# Minibinder designs against ATP synthase subunit epsilon

The target is F0F1 ATP synthase subunit epsilon from an Omnitrophica bacterium.

Target sequence: MEPFYELKVLTPKGAVYAGQVIHALVPAEDGFIGVLANHAPYVSSSSGGRFEVRERNDHLIKFRAGAGFFEVANNQATFFTQTWEPL

Starting binder sequence: MTVLEITFKSKNNISRFEFDLETGEFELIEESEDYDESLVSLVKKGLQLSPDYEFEIRLKKKQ

Co-folded model of the target and the binder:
């Protein structure tokens, strides 16, 4: 049983993604960061780019994200952005 | 125009920023006594927070 966390992606128009994920690849300013469950509290701005999530059912989903802001703590993660497109 | 209002609190310090989702720019709104431009730089690089920090993020519409 792999540990998981809740991920939401919010835009000014509302939530565009919500799910239980085991891993996310997040486009930070200086590259990508991999985020697993039980990650220490962390914040970062993002210049946007490829955003990948691996959901609890092992489904890999790829997105193109606009610039934004990522935060995770206590197995709750939020990515704030203006644009969010499936790839 | 929508911005993020980001508040960091630790002990006797508060830092409050606005982050513009369209431009990616930070603007300092409130600092208790120890303004620290390096905090913005650290957040841009990614910042792991100690247990003593609390943060709150609000979406905020500006006219």
């Amino acid at each position: 049983m792999e540990p998981f966390y809740e991920l939401k992606v919010l835009t000014p128009k509302g939530a565009v993604y919500a799910g239980q994920v085991i891993h996310a690849l997040v486009p930070a300013e200086d590259g990508f960061i991999g985020v697993l469950a039980n990650h220490a509290p962390y914040v970062s701005s993002s210049s946007g780019g490829r955003f990948e999530v691996r959901e609890r059912n092992d489904h890999l989903i790829k997105f193109r994200a606009g610039a934004g802001f990522f935060e995770v703590a206590n197995n709750q993660a939020t990515f704030f952005t203006q644009t969010w497109e499936p790839l | 125009m929508t911005v993020l209002e980001i508040t960091f609190k630790s002990k006797n310090n508060i830092s409050r920023f606005e982050f513009d989702l369209e431009t990616g720019e930070f603007e300092l709104i409130e600092e208790s006594e120890d303004y620290d431009e390096s905090l913005v730089s650290l957040v841009k690089k990614g910042l792991q927070l100690s247990p003593d920090y609390e943060f709150e993020i609000r979406l905020k519409k500006k006219q």

All structures and binding outcomes are computational predictions, not measurements.

## The fourth strand and the loop after the helix

Design 1 mutates binder Leu47 to Ser and Ile57 to Val, and ranks about level with the starting sequence, which remains the parent. Ser47 keeps the backbone hydrogen bond to target Val43 but no longer packs against it. On the fourth strand, Val57 reaches target Phe69, Glu71 and Phe80 as isoleucine does, suggesting that a smaller branched side chain suffices.

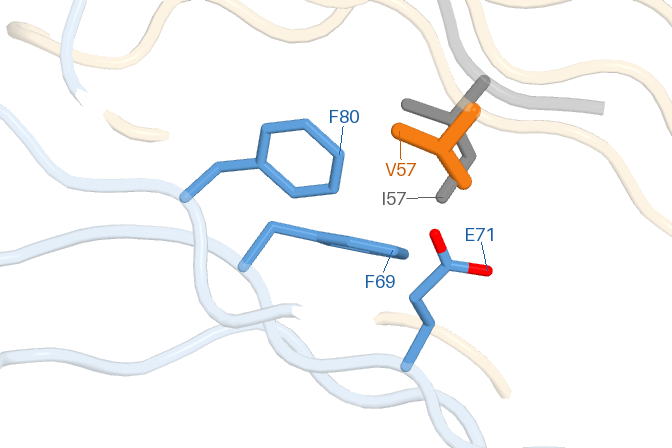
Ile57 to Val beside target Phe69, Glu71 and Phe80, with the old side chain gray, the new one orange and target residues blue. Each close-up shows one of several predicted models, with close polar atoms joined by dashes; only those that persist from model to model count as bonds in the text.

Design 2 combines Asp34 to Gly with Phe55 to Val, and predicted binding is stronger. Loop position 34 has no stable target contact in either form. Val55 gives up phenylalanine's contacts with target Glu71 and Ala73 but retains target Val43, which binder Leu49 now also touches. The smaller residue may let nonpolar neighbours settle together, although neither mutation is tested alone. This becomes the parent sequence.

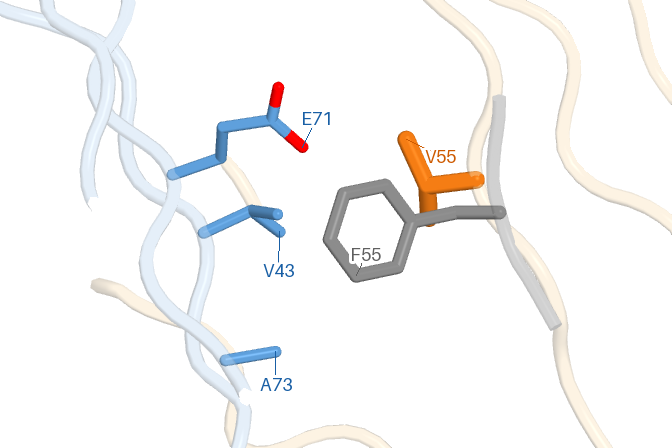
Phe55 to Val, with target Val43, Glu71 and Ala73.

Design 3, with Phe19 to Met and Gln48 to Met, leaves predicted affinity essentially unchanged. Second-strand Met19 adds target Phe69 to its contacts with Ser45 and Gly68, while loop residue Met48 extends from target Ala40 to His39 and Tyr42. Binder Phe26 loses target Phe69. The broader contacts bring no net advantage, and the parent stays.

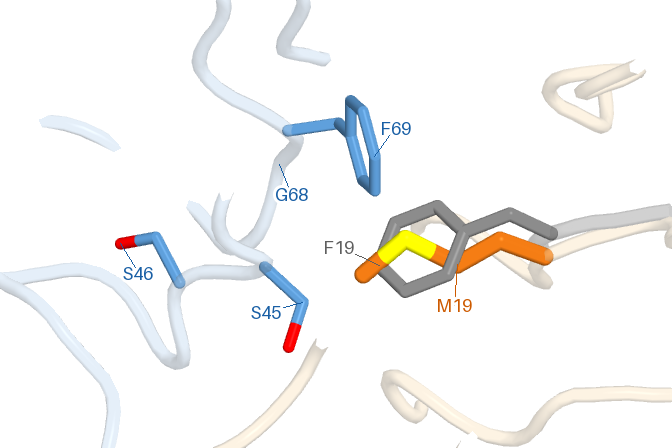
Phe19 to Met, with target Ser45, Ser46, Gly68 and Phe69.

Design 4 carries Glu37 to Pro and Gln48 to Ile, and ranks higher. Loop position 37 stays clear of the target, whereas Ile48 keeps target Ala40 and gains Tyr42. A branched hydrocarbon plausibly suits these side chains better than an amide. However, Met48 also reaches Tyr42 without an overall gain, and proline may help by stiffening its loop. Both mutations are carried forward.

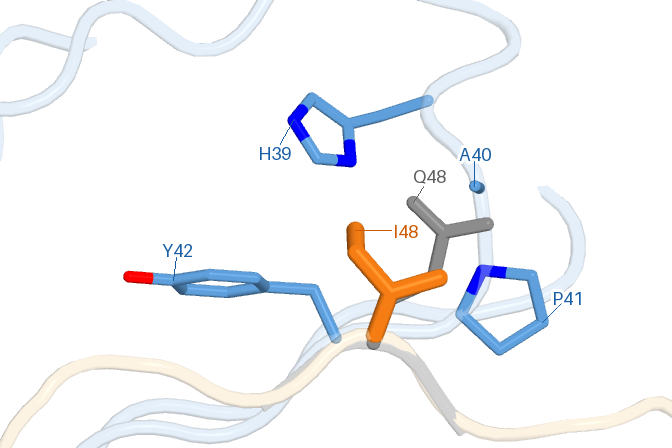
Gln48 to Ile, with target His39, Ala40, Pro41 and Tyr42.

## The binder's sheet and adjoining loops

Design 5 introduces Ile6 to Thr, Phe19 to Leu, Leu21 to Phe and Glu22 to Lys, and is predicted to bind more weakly. First-strand Thr6 still meets target Phe69, but with a more polar side chain. Leu19 loses target Ser45, loop residue Phe21 loses target Pro12, and Lys22 has no lasting contact. Reduced packing probably outweighs a new salt bridge between binder Lys45 and target Asp30. The parent is retained.

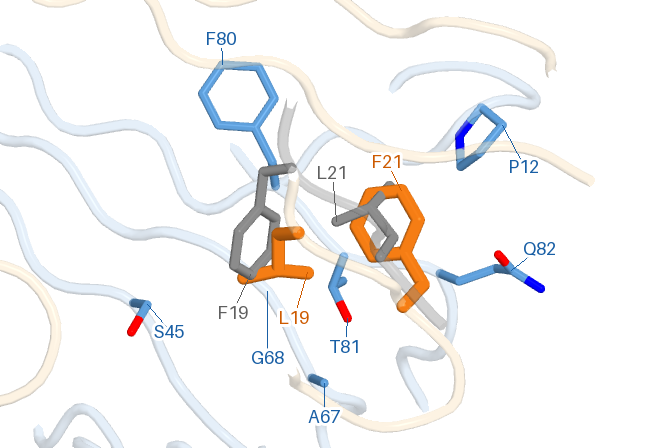
Leu21 to Phe and Phe19 to Leu, with target Pro12, Ser45, Gly68, Thr81 and Gln82.

In design 6, the mutations are Leu21 to Tyr, Phe26 to Leu, Gly46 to Ala and Leu59 to Thr, and the result ranks far lower. The binder cannot be placed reliably, so its new contacts are unknown. In the parent sequence, Leu21 rests on target Pro12, Thr81 and Gln82, and third-strand Phe26 on target Ser45 and Phe69. Gly46 and Leu59 only graze the target. No single cause can be identified, and the mutations are dropped.

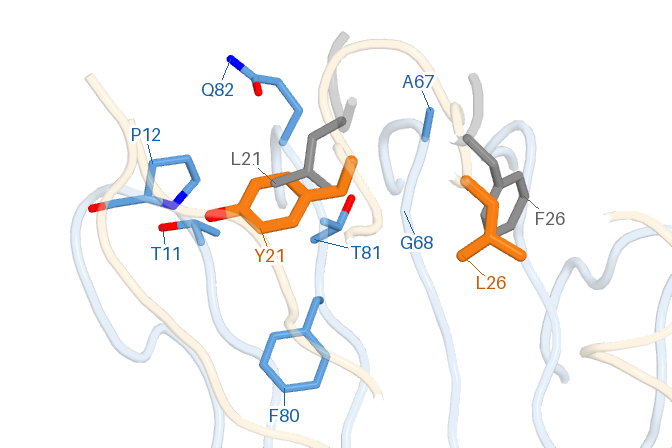
Leu21 to Tyr and Phe26 to Leu, with target residues including Pro12, Phe80, Thr81 and Gln82.

Design 7 pairs Leu4 to Glu with Phe19 to Tyr, and predicted affinity decreases sharply. Again the binding position is uncertain. First-strand Leu4 normally lies against target Phe69 and Phe80, where a carboxylate would probably be costly to bury. Tyr19 also adds a hydroxyl to the ring that contacts target Ser45 and Gly68. Neither mutation is kept.

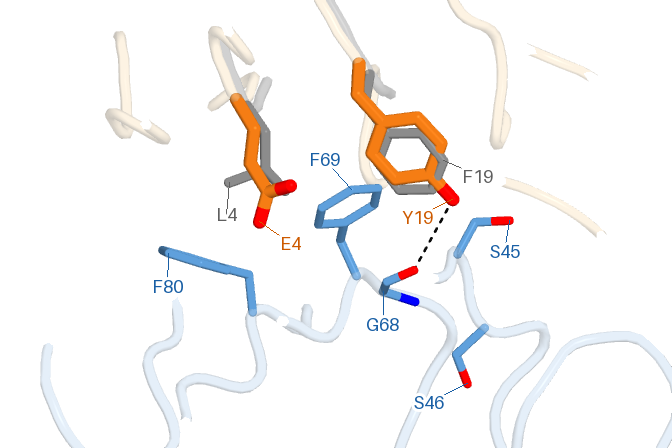
Phe19 to Tyr and Leu4 to Glu, with target Ser45, Gly68, Phe69 and Phe80.

Design 8, with Leu4 to Arg and Gly46 to Gln, ranks much worse, also without a dependable docked structure. Both designs with a charge at position 4 thus fare poorly, consistent with its aromatic surroundings. Yet replacing Gly46, which brushes target Tyr42, Val43 and Ser44, could also strain or crowd the loop. The parent stands.

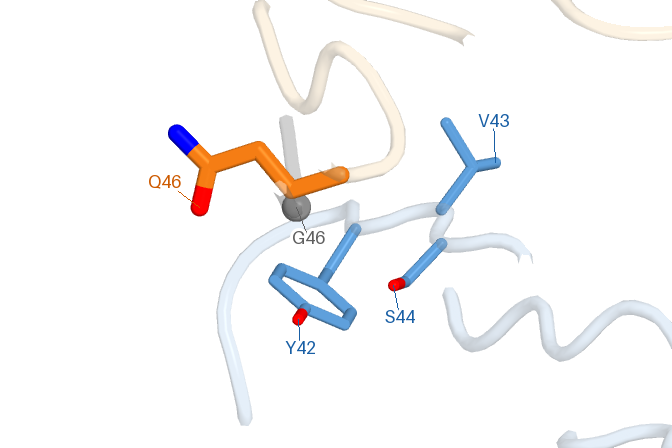
Gly46 to Gln, overlaid on the parent's pose, with target Tyr42, Val43 and Ser44.

## The helix and its surroundings

Design 9 changes Glu22 to Asp and Lys44 to Asn, and predicted binding is much weaker. Position 22 still only skims target Gln82. On the helix, Asn44 forms a hydrogen bond to target Ser45, replacing lysine's marginal contacts with target Glu29, Ser44 and Ser45. Binder Phe8 loses target Val43, and binder Leu21 loses target Pro12. That lost packing, or the removal of a positive charge near target Glu29, may explain the decline. The design is set aside.

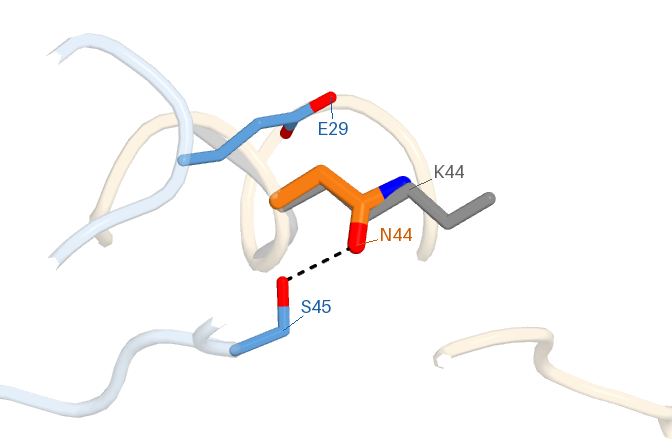
Lys44 to Asn, with target Glu29 and Ser45.

Design 10 combines Leu4 to Pro, Leu21 to Tyr, Glu22 to Arg and Val43 to Ile in the binder, and ranks far below the parent, which is kept. Pro4 loses target Phe69, and proline, lacking a backbone NH, may distort the strand. Tyr21 adds target Phe80, while Arg22 remains peripheral. Helix residue Ile43 preserves the backbone hydrogen bond to target Ser45 and the packing on Phe69, but loses target Val43 and Ser44.

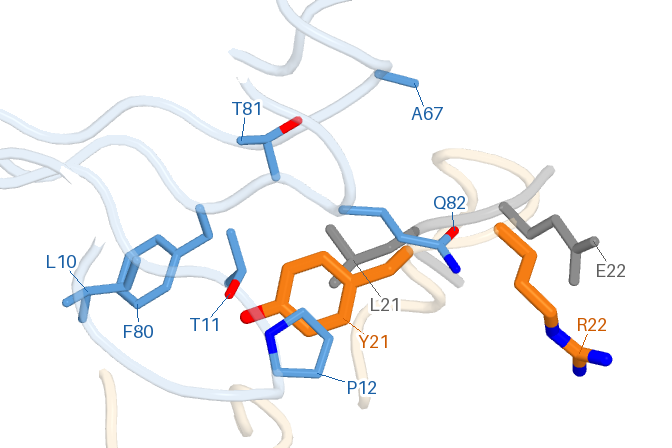
Leu21 to Tyr and Glu22 to Arg, with target Pro12, Phe80, Thr81 and Gln82.

With Leu49 to Tyr and Ile57 to Val, design 11 is predicted to bind more tightly. Loop residue Tyr49 keeps the backbone hydrogen bond and packing with target Pro41, and exchanges target Val43 for Tyr42, possibly a favorable aromatic pairing. Val57 preserves its predecessor's contacts. Its presence in the neutral design 1 hints that tyrosine contributes here, without proving it. Design 11 becomes the parent sequence.

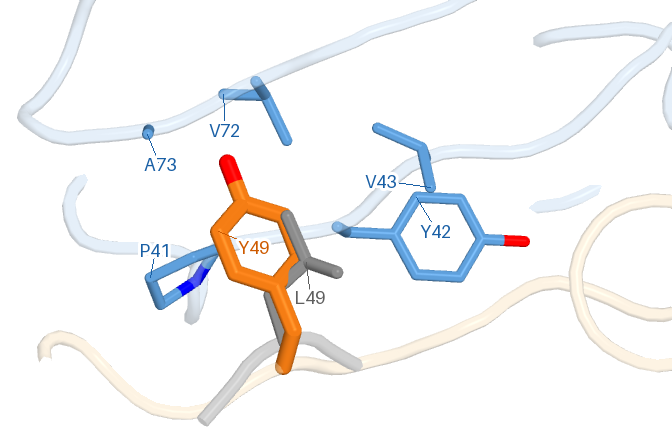
Leu49 to Tyr, with target Pro41, Tyr42 and Val43.

Design 12 mutates binder Val43 to Ile and Leu47 to Ser, and predicted affinity decreases greatly. Both backbone hydrogen bonds survive, but neither position now packs on target Val43, and Ile43 also loses target Ser44. Binder Phe8 and Tyr49 gain target Val43, apparently without compensating. Since Ser47 is tolerated in design 1, the cost seems to depend on its neighbours. The parent is unchanged.

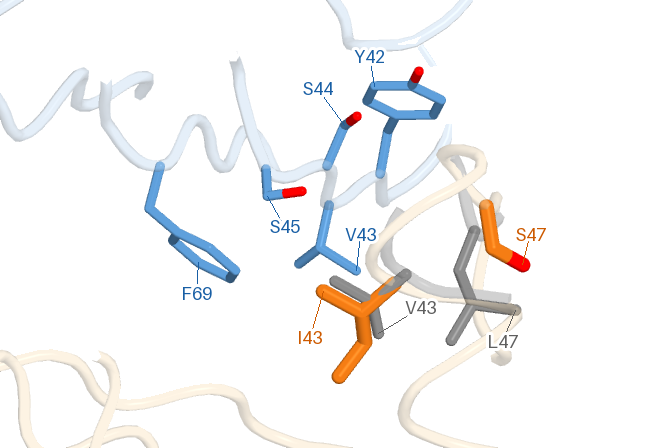
Binder Val43 to Ile and Leu47 to Ser, with target Val43, Ser44, Ser45 and Phe69.

Design 13 brings together binder Val43 to Ile, Tyr49 to Leu, Leu59 to Ile and Lys61 to Glu, and ranks better. Ile43 now retains target Ser44 as well as Phe69 and the hydrogen bond to Ser45. Leu49 returns from target Tyr42 to Val43, fourth-strand Ile59 adds target Pro12 to Phe80, and Glu61 makes no persistent contact. Binder Lys44 also settles against target Glu29. Given designs 10 and 12, Ile43 appears acceptable only in some combinations. All four mutations enter the parent sequence.

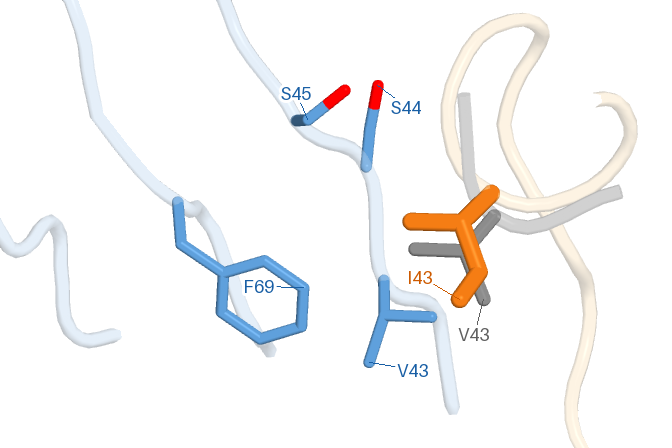
Binder Val43 to Ile, with target Val43, Ser44, Ser45 and Phe69.

Design 14 has Lys44 to His and Leu49 to Gln, and is predicted to bind far more weakly. His44 scarcely reaches target Glu29 and is likely to be mostly uncharged. Gln49 keeps leucine's contacts but places an amide against nonpolar target Pro41 and Val43, and binder Phe8 loses target Val43. Either change in chemistry could be responsible, and both are discarded.

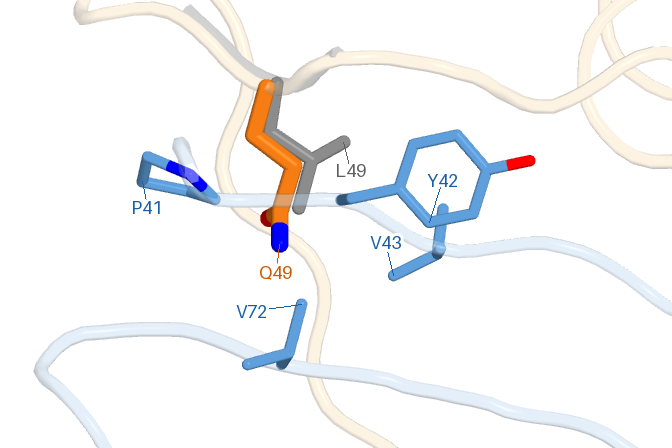
Leu49 to Gln, with target Pro41, Tyr42, Val43 and Val72.

## Packing across the target's strands and loops

Design 15 introduces Leu21 to Asn, Lys44 to Arg, Val55 to Asn and Val57 to Met, and ranks much lower. Arg44 forms a salt bridge with target Glu29, and Met57 retains target Phe69 and Phe80. Asn21 trades target Pro12 and Thr81 for Ala67, while Asn55 leaves target Val43 to hydrogen-bond with Glu71. The new polar bonds apparently cannot replace the nonpolar packing, so the parent remains.

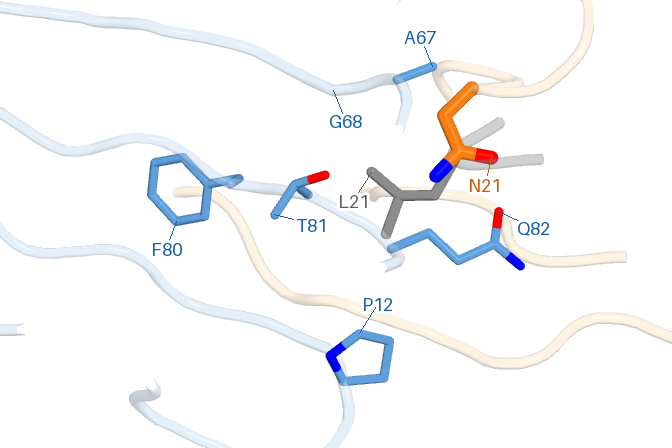
Leu21 to Asn, with target Pro12, Ala67, Thr81 and Gln82.

For design 16, with Phe26 to Ile and Leu49 to Val, predicted binding is weaker. Ile26 loses the ring's contact with target Ser45, whereas Val49 keeps leucine's contacts and adds target Tyr42. Binder Ile43 and Lys44 also lose target Ser44 and Glu29, respectively, suggesting that the larger Phe26 may help position the helix. The mutations are not adopted.

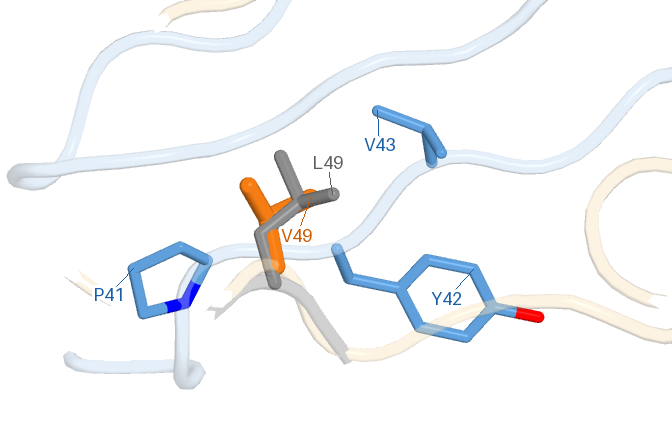
Leu49 to Val, with target Pro41, Tyr42 and Val43.

Design 17 changes binder Leu21 to Val and Ile43 to Thr, and ranks far worse, leaving the parent in place. The shorter Val21 loses target Pro12 and Thr81, keeping only Gln82. Thr43 has no stable contact, not even the backbone hydrogen bond to target Ser45, and binder Leu47 loses target Val43. Packing therefore appears to loosen at both sites.

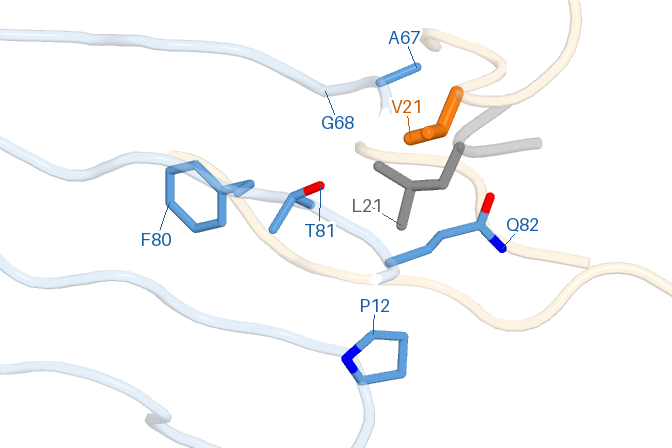
Leu21 to Val, with target Pro12, Thr81 and Gln82.

## The final complex

Design 13 is the best overall, ranking far higher than the start with a confidently predicted interface. It carries Asp34 to Gly, Glu37 to Pro, Val43 to Ile, Gln48 to Ile, Phe55 to Val, Ile57 to Val, Leu59 to Ile and Lys61 to Glu.

Final binder sequence: MTVLEITFKSKNNISRFEFDLETGEFELIEESEGYDPSLVSLIKKGLILSPDYEVEVRIKEKQ

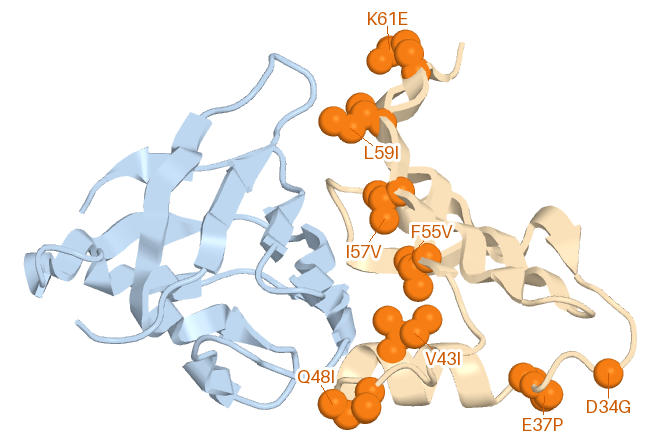
The final complex, with the target pale blue, the binder pale orange and side chains differing from the start as orange spheres.

## What the target wants from a binder

The predictions favor nonpolar packing around backbone hydrogen bonds from binder positions 43, 47 and 49 to target Ser45, Val43 and Pro41, respectively. They favor Val or Ile at binder position 43, Leu at 47, Ile at 48 against target Ala40 and Tyr42, and Leu or Tyr at 49.

Target Phe69, Phe80 and Val43 are best covered in these models by binder Leu4, Ile6, Phe8 and compact branched residues at 55, 57 and 59. The higher-ranking designs also keep binder Leu21 against target Pro12, Phe19 and Phe26 against target Ser45, Lys44 near target Glu29, and Gly46 in the loop.

Because mutations always come in groups, the cautions are inferences. The predictions disfavor charge or proline at binder position 4, polar residues at 43 and 55, an amide at 49, and replacing Leu21, Phe26, Lys44 or Gly46, particularly where a new hydrogen bond or salt bridge comes at the expense of packing.